# Antibody replacements against a LIM zinc-binding protein

The target was a LIM zinc-binding domain-containing protein from Lophotrochozoa: MPPKFGGGEKCGICSKSVYAAERIEAGGTPFHKLCFKCSECKMSLKLNTYAQADGILYCKKHYQEIVVAKNTQTPVL

The starting antibody Fv, numbered sequentially along each chain: VH: QITLKESGPTLVKPTQTLTLTCTFSGFSLSDPMVFASWIRQPPGKALEWLALIGLRGSQTNNPSLKSRLTVTKDTSKNQVVLTMTNMDPVDTATYYCARIYGAAGFDYWGQGTLVTVSS VL: DIQMTQSPSSLSTSVGDRVTITCRASQGIDTSLAWYQQKPGKAPKLLIYEASHLASGVASRFSGSGSGTDFTFTISSLQPEDVATYFCQQEYTGVRTFGQGTKLEIK

Structure prediction before any mutation:
């Protein structure tokens, strides 16, 4: 049973090595479970509650306030 | 050396607005791993978290107080400011600022400042 | 929102004894729990984060364990300088809450 691409992966938050026991993957990027937190409030995230833009992790609230609000300008020009 | 220092009035009358400043030394609020927070403790009582201000300056407030709280950050002065409106005697407490770095909890705290709300 | 209940409220024991304090969350918080020590007139000091990780510079006699709703804080051998009030705190949500505290004394 060969390991599946272990050893070389870097956490998308802290840039340190991530191994299987501590690993969570979201949007094709590995993270430490401890690093899987909102960048604005540090609430713990889960795969069913996180949001991500440009490599930055958010809770749903801060994703709406920071990412969606900026991108929802006046819709008609 | 990492230090946090609260400053502001120690006596406030009911209905007035409290403004407290936290000045940070030994690290920068522009560091993306750094978050600032305000916590208070009524005399002899449990700690109560008030607010956190994050990477892009968005605040998260205790929902029981959210309409009363504003937290702002000035990275050029390395300061965070708490504004709390409509003070009441039940708001008498020691007010702390604290930081979070990385995945840790509140690893550095100010000494705290007692704010008394009284006529 | 998430209530943290500590047990016991106070505790008196002897130097060298093993001390155990528990904290229960009103809902699952995975391992998103910290423990703080507070001495009279002082700010809290972080001891444990993420349920079991020892904070920098903290003595190895302090430890934490648990996940979900039930958490344990342990002092393996009580020292005179450990007289303090201890608080748990959840960081699972963006809204942080603290336990009511456990006052530890030496008899």
């Amino acid at each position: 049973m060969p390991p599946k691409f272990g050893g070389g992966e870097k956490c998308g938050i802290c840039s340190k090595s991530v191994y299987a026991a501590e690993r969570i993957e979201a949007g094709g990027t590995p993270f430490h479970k401890l690093c899987f937190k909102c960048s604005e409030c540090k609430m713990s995230l889960k795969l069913n509650t996180y949001a991500q833009a440009d490599g930055i992790l958010y809770c749903k609230k801060h994703y709406q306030e920071i990412v969606v609000a900026k991108n929802t300008q006046t819709p008609v020009l | 050396q990492i230090t946090l220092k609260e400053s502001g009035p120690t006596l406030v009358k009911p209905t007035q607005t409290l403004t407290l400043t936290c000045t940070f030394s030994g690290f920068s609020l522009s560091d993306p791993m750094v978050f600032a927070s305000w916590i208070r403790q009524p005399p002899g009582k449990a700690l109560e978290w008030l607010a956190l201000i994050g990477l892009r300056g968005s605040q998260t407030n205790n929902p029981s107080l959210k309409s009363r709280l504003t937290v702002t950050k000035d990275t050029s002065k390395n300061q965070v400011v708490l504004t709390m409106t409509n003070m009441d005697p039940v708001d008498t407490a020691t007010y702390y600022c604290a930081r979070i770095y990385g995945a840790a909890g509140f690893d550095y705290w100010g000494q705290g400042t007692l704010v008394t709300v009284s006529s | 929102d998430i209530q943290m209940t500590q047990s016991p409220s106070s505790l008196s024991t002897s130097v060298g004894d093993r001390v155990t304090i528990t904290c229960r969350a009103s809902q699952g918080i995975d391992t998103s729990l910290a423990w703080y020590q507070q001495k009279p007139g002082k700010a809290p000091k972080l001891l444990i984060y993420e349920a079991s990780h020892l904070a920098s510079g903290v003595a190895s006699r302090f430890s934490g364990s648990g996940s979900g709703t039930d958490f344990t804080f342990t002092i393996s051998s009580l020292q005179p300088e450990d007289v303090a009030t201890y608080f748990c705190q959840q960081e699972y949500t963006g809204v942080r809450t603290f336990g009511q505290g456990t006052k530890l004394e030496i008899k």

All structures and effects on binding were computed predictions, not measurements.

## Heavy-chain G54K/L55R and light-chain R96Y

Heavy-chain G54K/L55R with light-chain R96Y was predicted to destabilize the complex severely. Heavy-chain G54 and L55 had grazed target E40, while light-chain R96 had hydrogen-bonded to the backbone of target C41. The candidate could not be placed reliably, leaving the cause unclear, and the starting design remained the parent sequence.

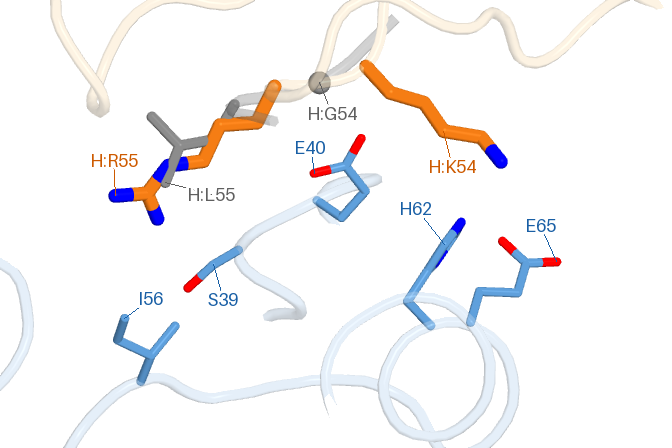
Heavy-chain G54K/L55R near target S39 and E40, with old side chains gray, new ones orange and target residues blue. Throughout, dashed lines are the polar contacts of just the one model drawn; only those that persist from model to model count as bonds in the text.

## Heavy-chain L55N/G102E and light-chain H53F

Predicted binding was essentially unchanged by heavy-chain L55N/G102E with light-chain H53F. Position 55 still skimmed target S39 and E40, position 102 kept its backbone hydrogen bond to target K42, and phenylalanine rested against target L34 as histidine had. The parent sequence stayed.

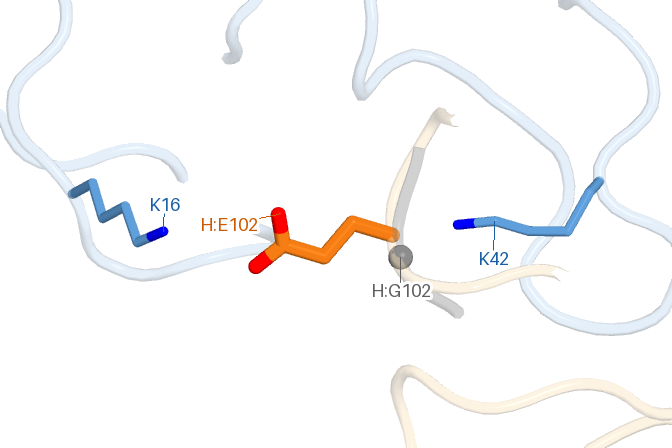
Heavy-chain G102E with target K16 and K42.

## Heavy-chain F35W

Heavy-chain F35W, in CDR-H1, was predicted to improve binding. Phenylalanine had lain against target S39, E40 and K42. Tryptophan stayed against S39 and K42 and hydrogen-bonded to the S39 backbone, as did the backbone of heavy-chain L55. The indole NH, a donor that phenylalanine lacks, probably helped. This became the parent sequence.

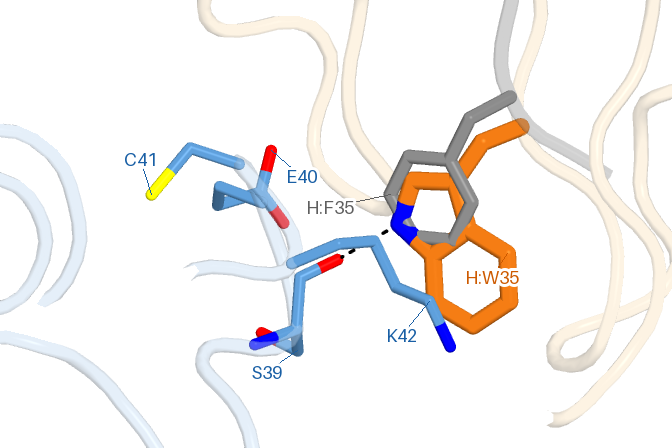
Heavy-chain F35W beside target S39 through K42.

## Heavy-chain W35Y/A104E and light-chain R96M

Together, heavy-chain W35Y/A104E and light-chain R96M were predicted to stabilize the complex. Tyrosine hydrogen-bonded to the target backbone at C38 instead of S39. Position 104 in CDR-H3, previously without a steady partner, bound target K42 through its backbone, while methionine gave up arginine's bond to target C41.

Heavy-chain G54 also gained a backbone bond to target E40, although heavy-chain T60 and G102 lost their bonds to target H62 and K42. No replacement could be credited alone, and all three were carried forward.

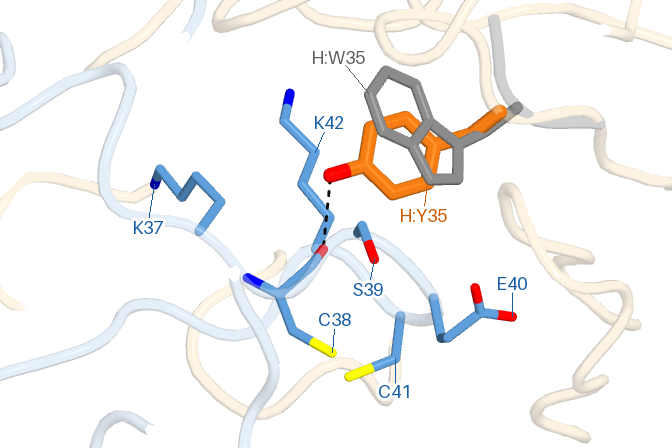
Heavy-chain W35Y beside target K37 through K42.

## Light-chain Y92L

Light-chain Y92L, in CDR-L3, made little predicted difference and was not kept. Leucine lost tyrosine's packing against target S44 but preserved the bond between their backbones, suggesting that the main chain mattered more than the ring.

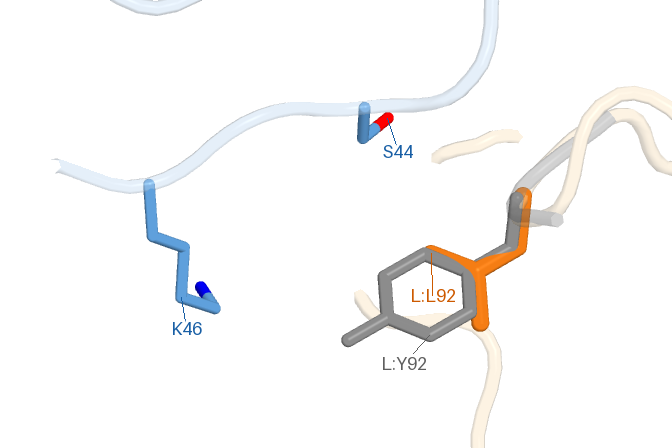
Light-chain Y92L with target S44 and K46.

## Light-chain G94Y

Light-chain G94Y was predicted to impair binding greatly and was dropped. Glycine in CDR-L3 had only brushed target C41 and M43. Tyrosine settled against C41, and heavy-chain T60 regained its bond to target H62, so the contacts did not explain the decline.

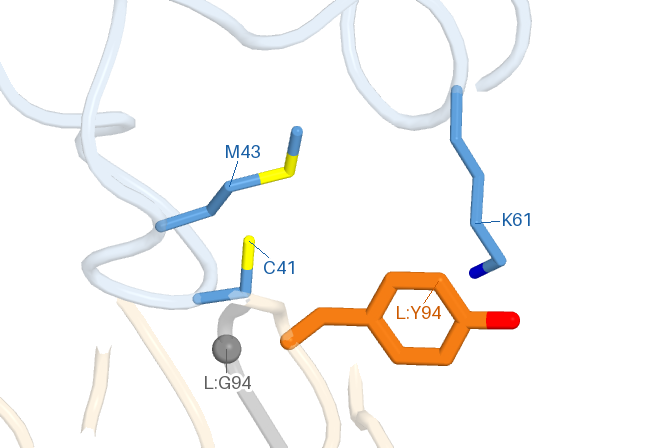
Light-chain G94Y near target C41, M43 and K61.

## Heavy-chain L55K/T60H and light-chain S32R

The candidate carrying heavy-chain L55K/T60H and light-chain S32R was predicted to destabilize the complex. Histidine hydrogen-bonded to target E40 and H62, where threonine had made little contact, and arginine added bonds to the backbone of target K33 and F36.

However, arginine also approached the positively charged target K37, lysine lost leucine's contact with target I56, and CDR-H2 lost backbone bonds to target S39 and E40. These costs may have outweighed the new bonds, and the parent sequence stood.

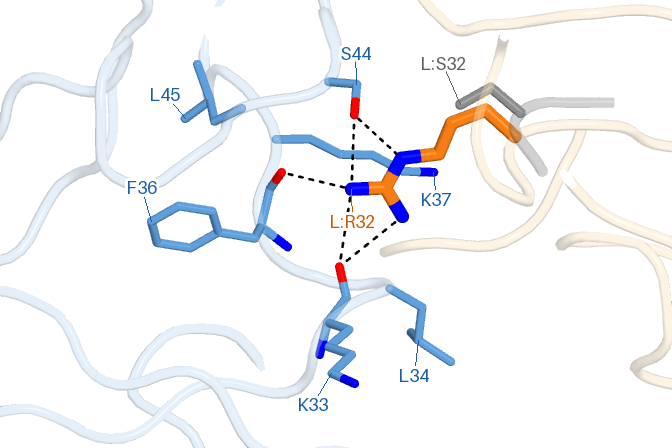
Light-chain S32R among target K33, F36, K37 and S44.

## Heavy-chain G54Y

Heavy-chain G54Y was predicted to destabilize the complex sharply and was discarded. This CDR-H2 glycine had bonded backbone to backbone with target E40, whereas tyrosine yielded no dependable binding geometry. Such a close approach plausibly left no room for a ring.

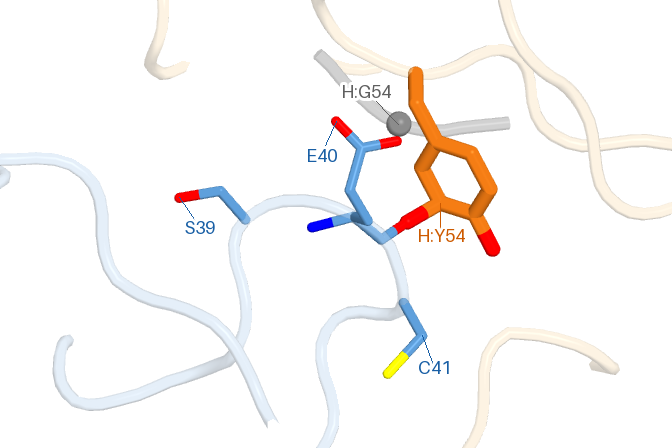
Heavy-chain G54Y with target S39, E40 and C41.

## Heavy-chain V34F/Y35W and light-chain E91D

Combining heavy-chain V34F/Y35W with light-chain E91D was predicted to impair binding. Neither residue at position 34 engaged the target steadily, and tryptophan added a bond to the target S39 backbone. The shorter aspartate kept glutamate's salt bridge to target K42 but lost its packing there, and heavy-chain A103 lost its bond to that lysine. A looser fit around K42 or indirect strain from phenylalanine could have been responsible. None was retained.

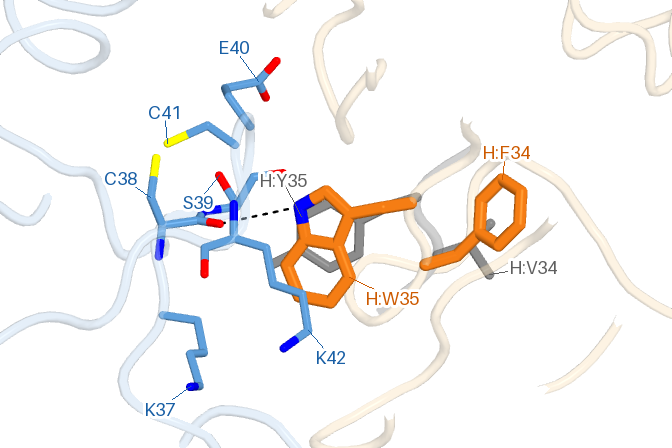
Heavy-chain V34F/Y35W near target K37 through K42.

## Light-chain D30E

With light-chain D30E, in CDR-L1, predicted binding stayed about the same. Either acid formed a salt bridge with target K46, so the extra length seemed unimportant. The parent sequence kept aspartate.

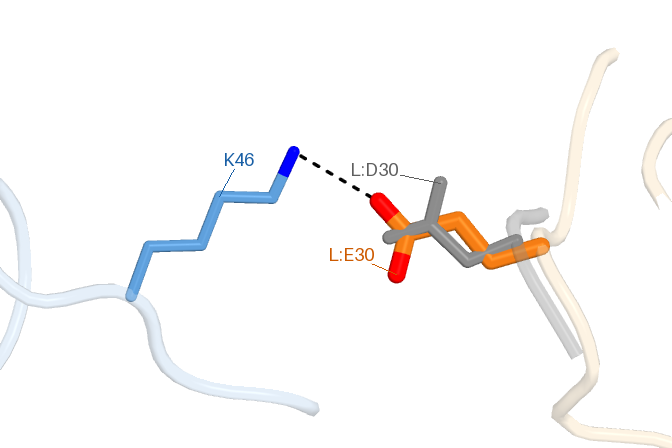
Light-chain D30E with target K46.

## Heavy-chain Y35L

Heavy-chain Y35L was predicted to impair binding and was set aside. Leucine touched target E40 and C41 but lost tyrosine's bond to C38 and its contacts with S39 and K42. CDR-H2 also lost contacts with target E40 and I56. Hydrophobicity alone apparently could not substitute for a ring bearing a hydrogen-bond donor.

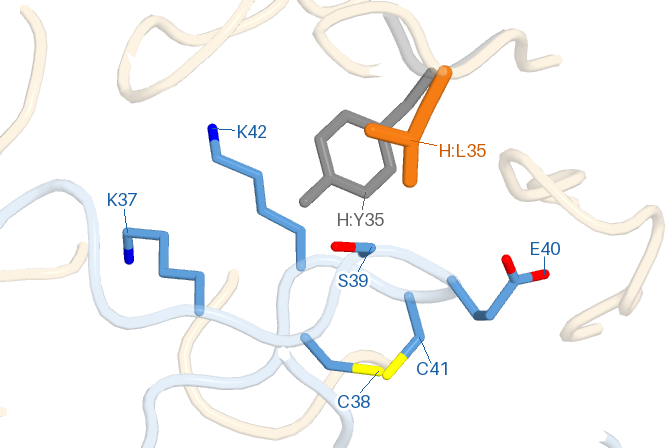
Heavy-chain Y35L beside target K37 through K42.

## Heavy-chain R56F/A103P and light-chain H53R

Heavy-chain R56F/A103P with light-chain H53R left predicted stability much as it was. Phenylalanine added contacts with target I56 and Y58, proline added target C35, and light-chain R53 maintained the contact with target L34. Heavy-chain L55 lost its hold on I56, perhaps offsetting the gains. The parent sequence was unchanged.

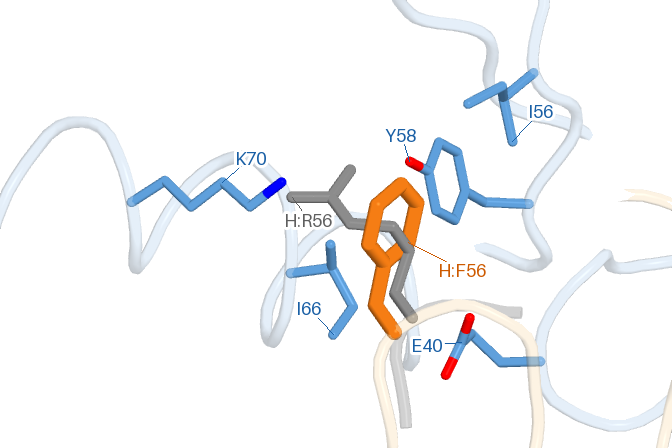
Heavy-chain R56F among target E40, I56, Y58 and I66.

## Heavy-chain Y35D/G54S/G102E

Heavy-chain Y35D/G54S/G102E was predicted to impair binding drastically and was not adopted. Y35 and G54 had bonded to the target backbone at C38 and E40, but the candidate had no trustworthy placement. Because G102E had been tolerated in an earlier combination, the other two replacements were likelier causes.

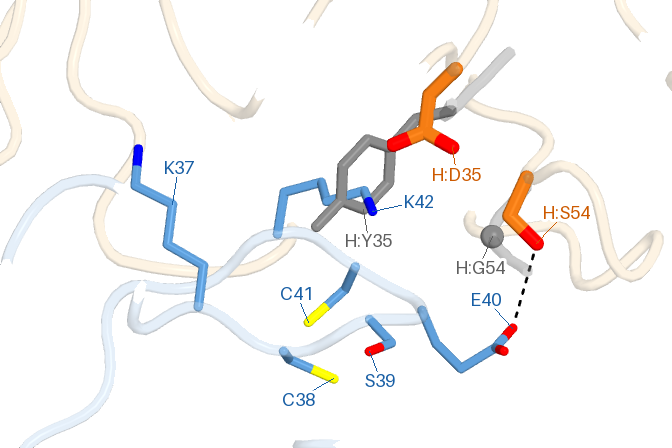
Heavy-chain Y35D/G54S with target K37 through K42.

## Light-chain G94F

Light-chain G94F was predicted to destabilize the complex greatly, so glycine stayed. Phenylalanine only grazed target C41, while light-chain D30 and S32 lost their links to target K46 and S44, and heavy-chain A103 its bond to target K42. Together with G94Y, this suggested that the loop needed glycine's small size or backbone freedom.

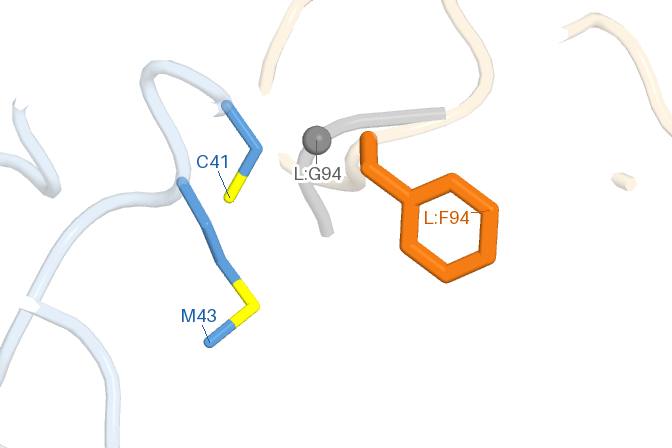
Light-chain G94F near target C41 and M43.

## Heavy-chain P32L/Y35W/A103P

Heavy-chain P32L/Y35W/A103P was predicted to improve binding and became the parent sequence. Leucine reached hydrophobic target I13 from a position that had lacked steady contact. Tryptophan bonded to the target backbone at S39 as well as C38. P103 kept alanine's contact with target L34 but lost its bond to target K42, which bonded instead to heavy-chain G102.

Y35W and A103P had each appeared in combinations that brought no gain, making P32L a plausible contributor, though it was never tested alone.

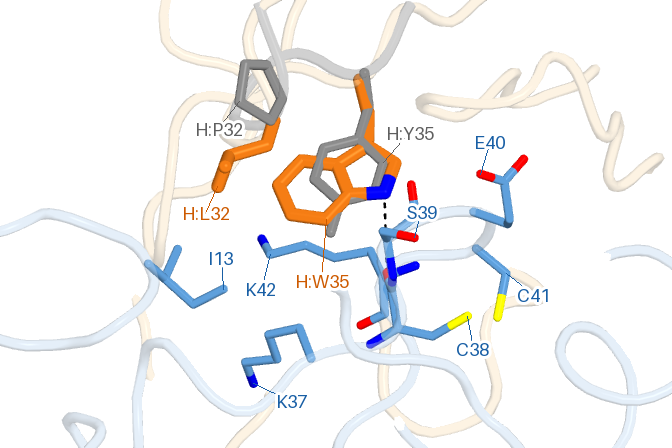
Heavy-chain P32L/Y35W with target I13, C38, S39 and K42.

## Heavy-chain G57M

Heavy-chain G57M, in CDR-H2, was predicted to destabilize the complex and was left out. The backbone bond to target E40 survived and heavy-chain T60 gained packing against target C41, so the contacts offered no explanation.

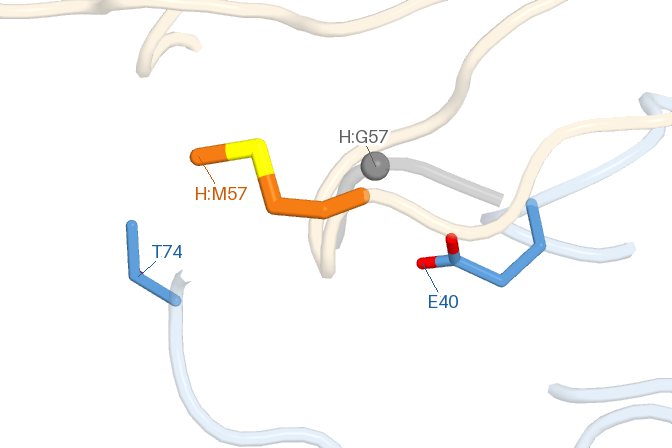
Heavy-chain G57M with target E40 and T74.

## What the target wanted from a binder

The best design carried heavy-chain P32L/F35W/A103P/A104E and light-chain R96M, which together were predicted to improve binding greatly over the start: VH: QITLKESGPTLVKPTQTLTLTCTFSGFSLSDLMVWASWIRQPPGKALEWLALIGLRGSQTNNPSLKSRLTVTKDTSKNQVVLTMTNMDPVDTATYYCARIYGPEGFDYWGQGTLVTVSS VL: DIQMTQSPSSLSTSVGDRVTITCRASQGIDTSLAWYQQKPGKAPKLLIYEASHLASGVASRFSGSGSGTDFTFTISSLQPEDVATYFCQQEYTGVMTFGQGTKLEIK

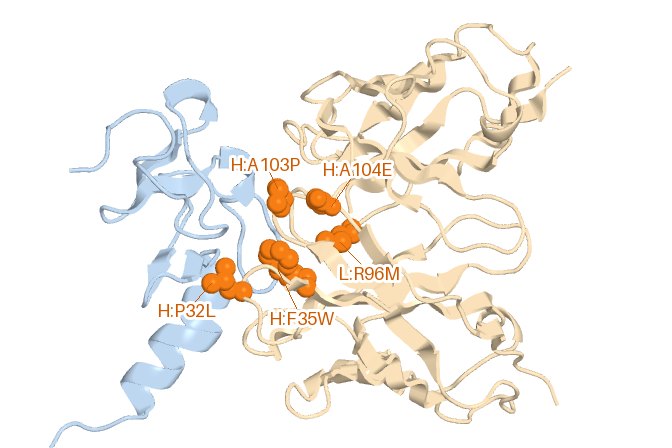
The final complex, with the target pale blue, the binder pale orange and side chains differing from the start as orange spheres.

The predictions favored a close fit to target C38 through K42. Heavy-chain position 35 did best with an aromatic hydrogen-bond donor, while the CDR-H2 backbone held target S39 and E40. Target K42 was met by the CDR-H3 backbone and acidic light-chain E91.

Around that center, nonpolar heavy-chain L32, L55 and P103 covered target I13, I56 and L34. Acids at light-chain positions 30 and 50 paired with target K46 and K37, and the backbone of light-chain position 92 bound target S44.

The predictions argued against removing the ring at heavy-chain position 35 and against bulky replacements for heavy-chain G54 and G57 or light-chain G94. They generally favored preserving the backbone fit over simply adding contacts.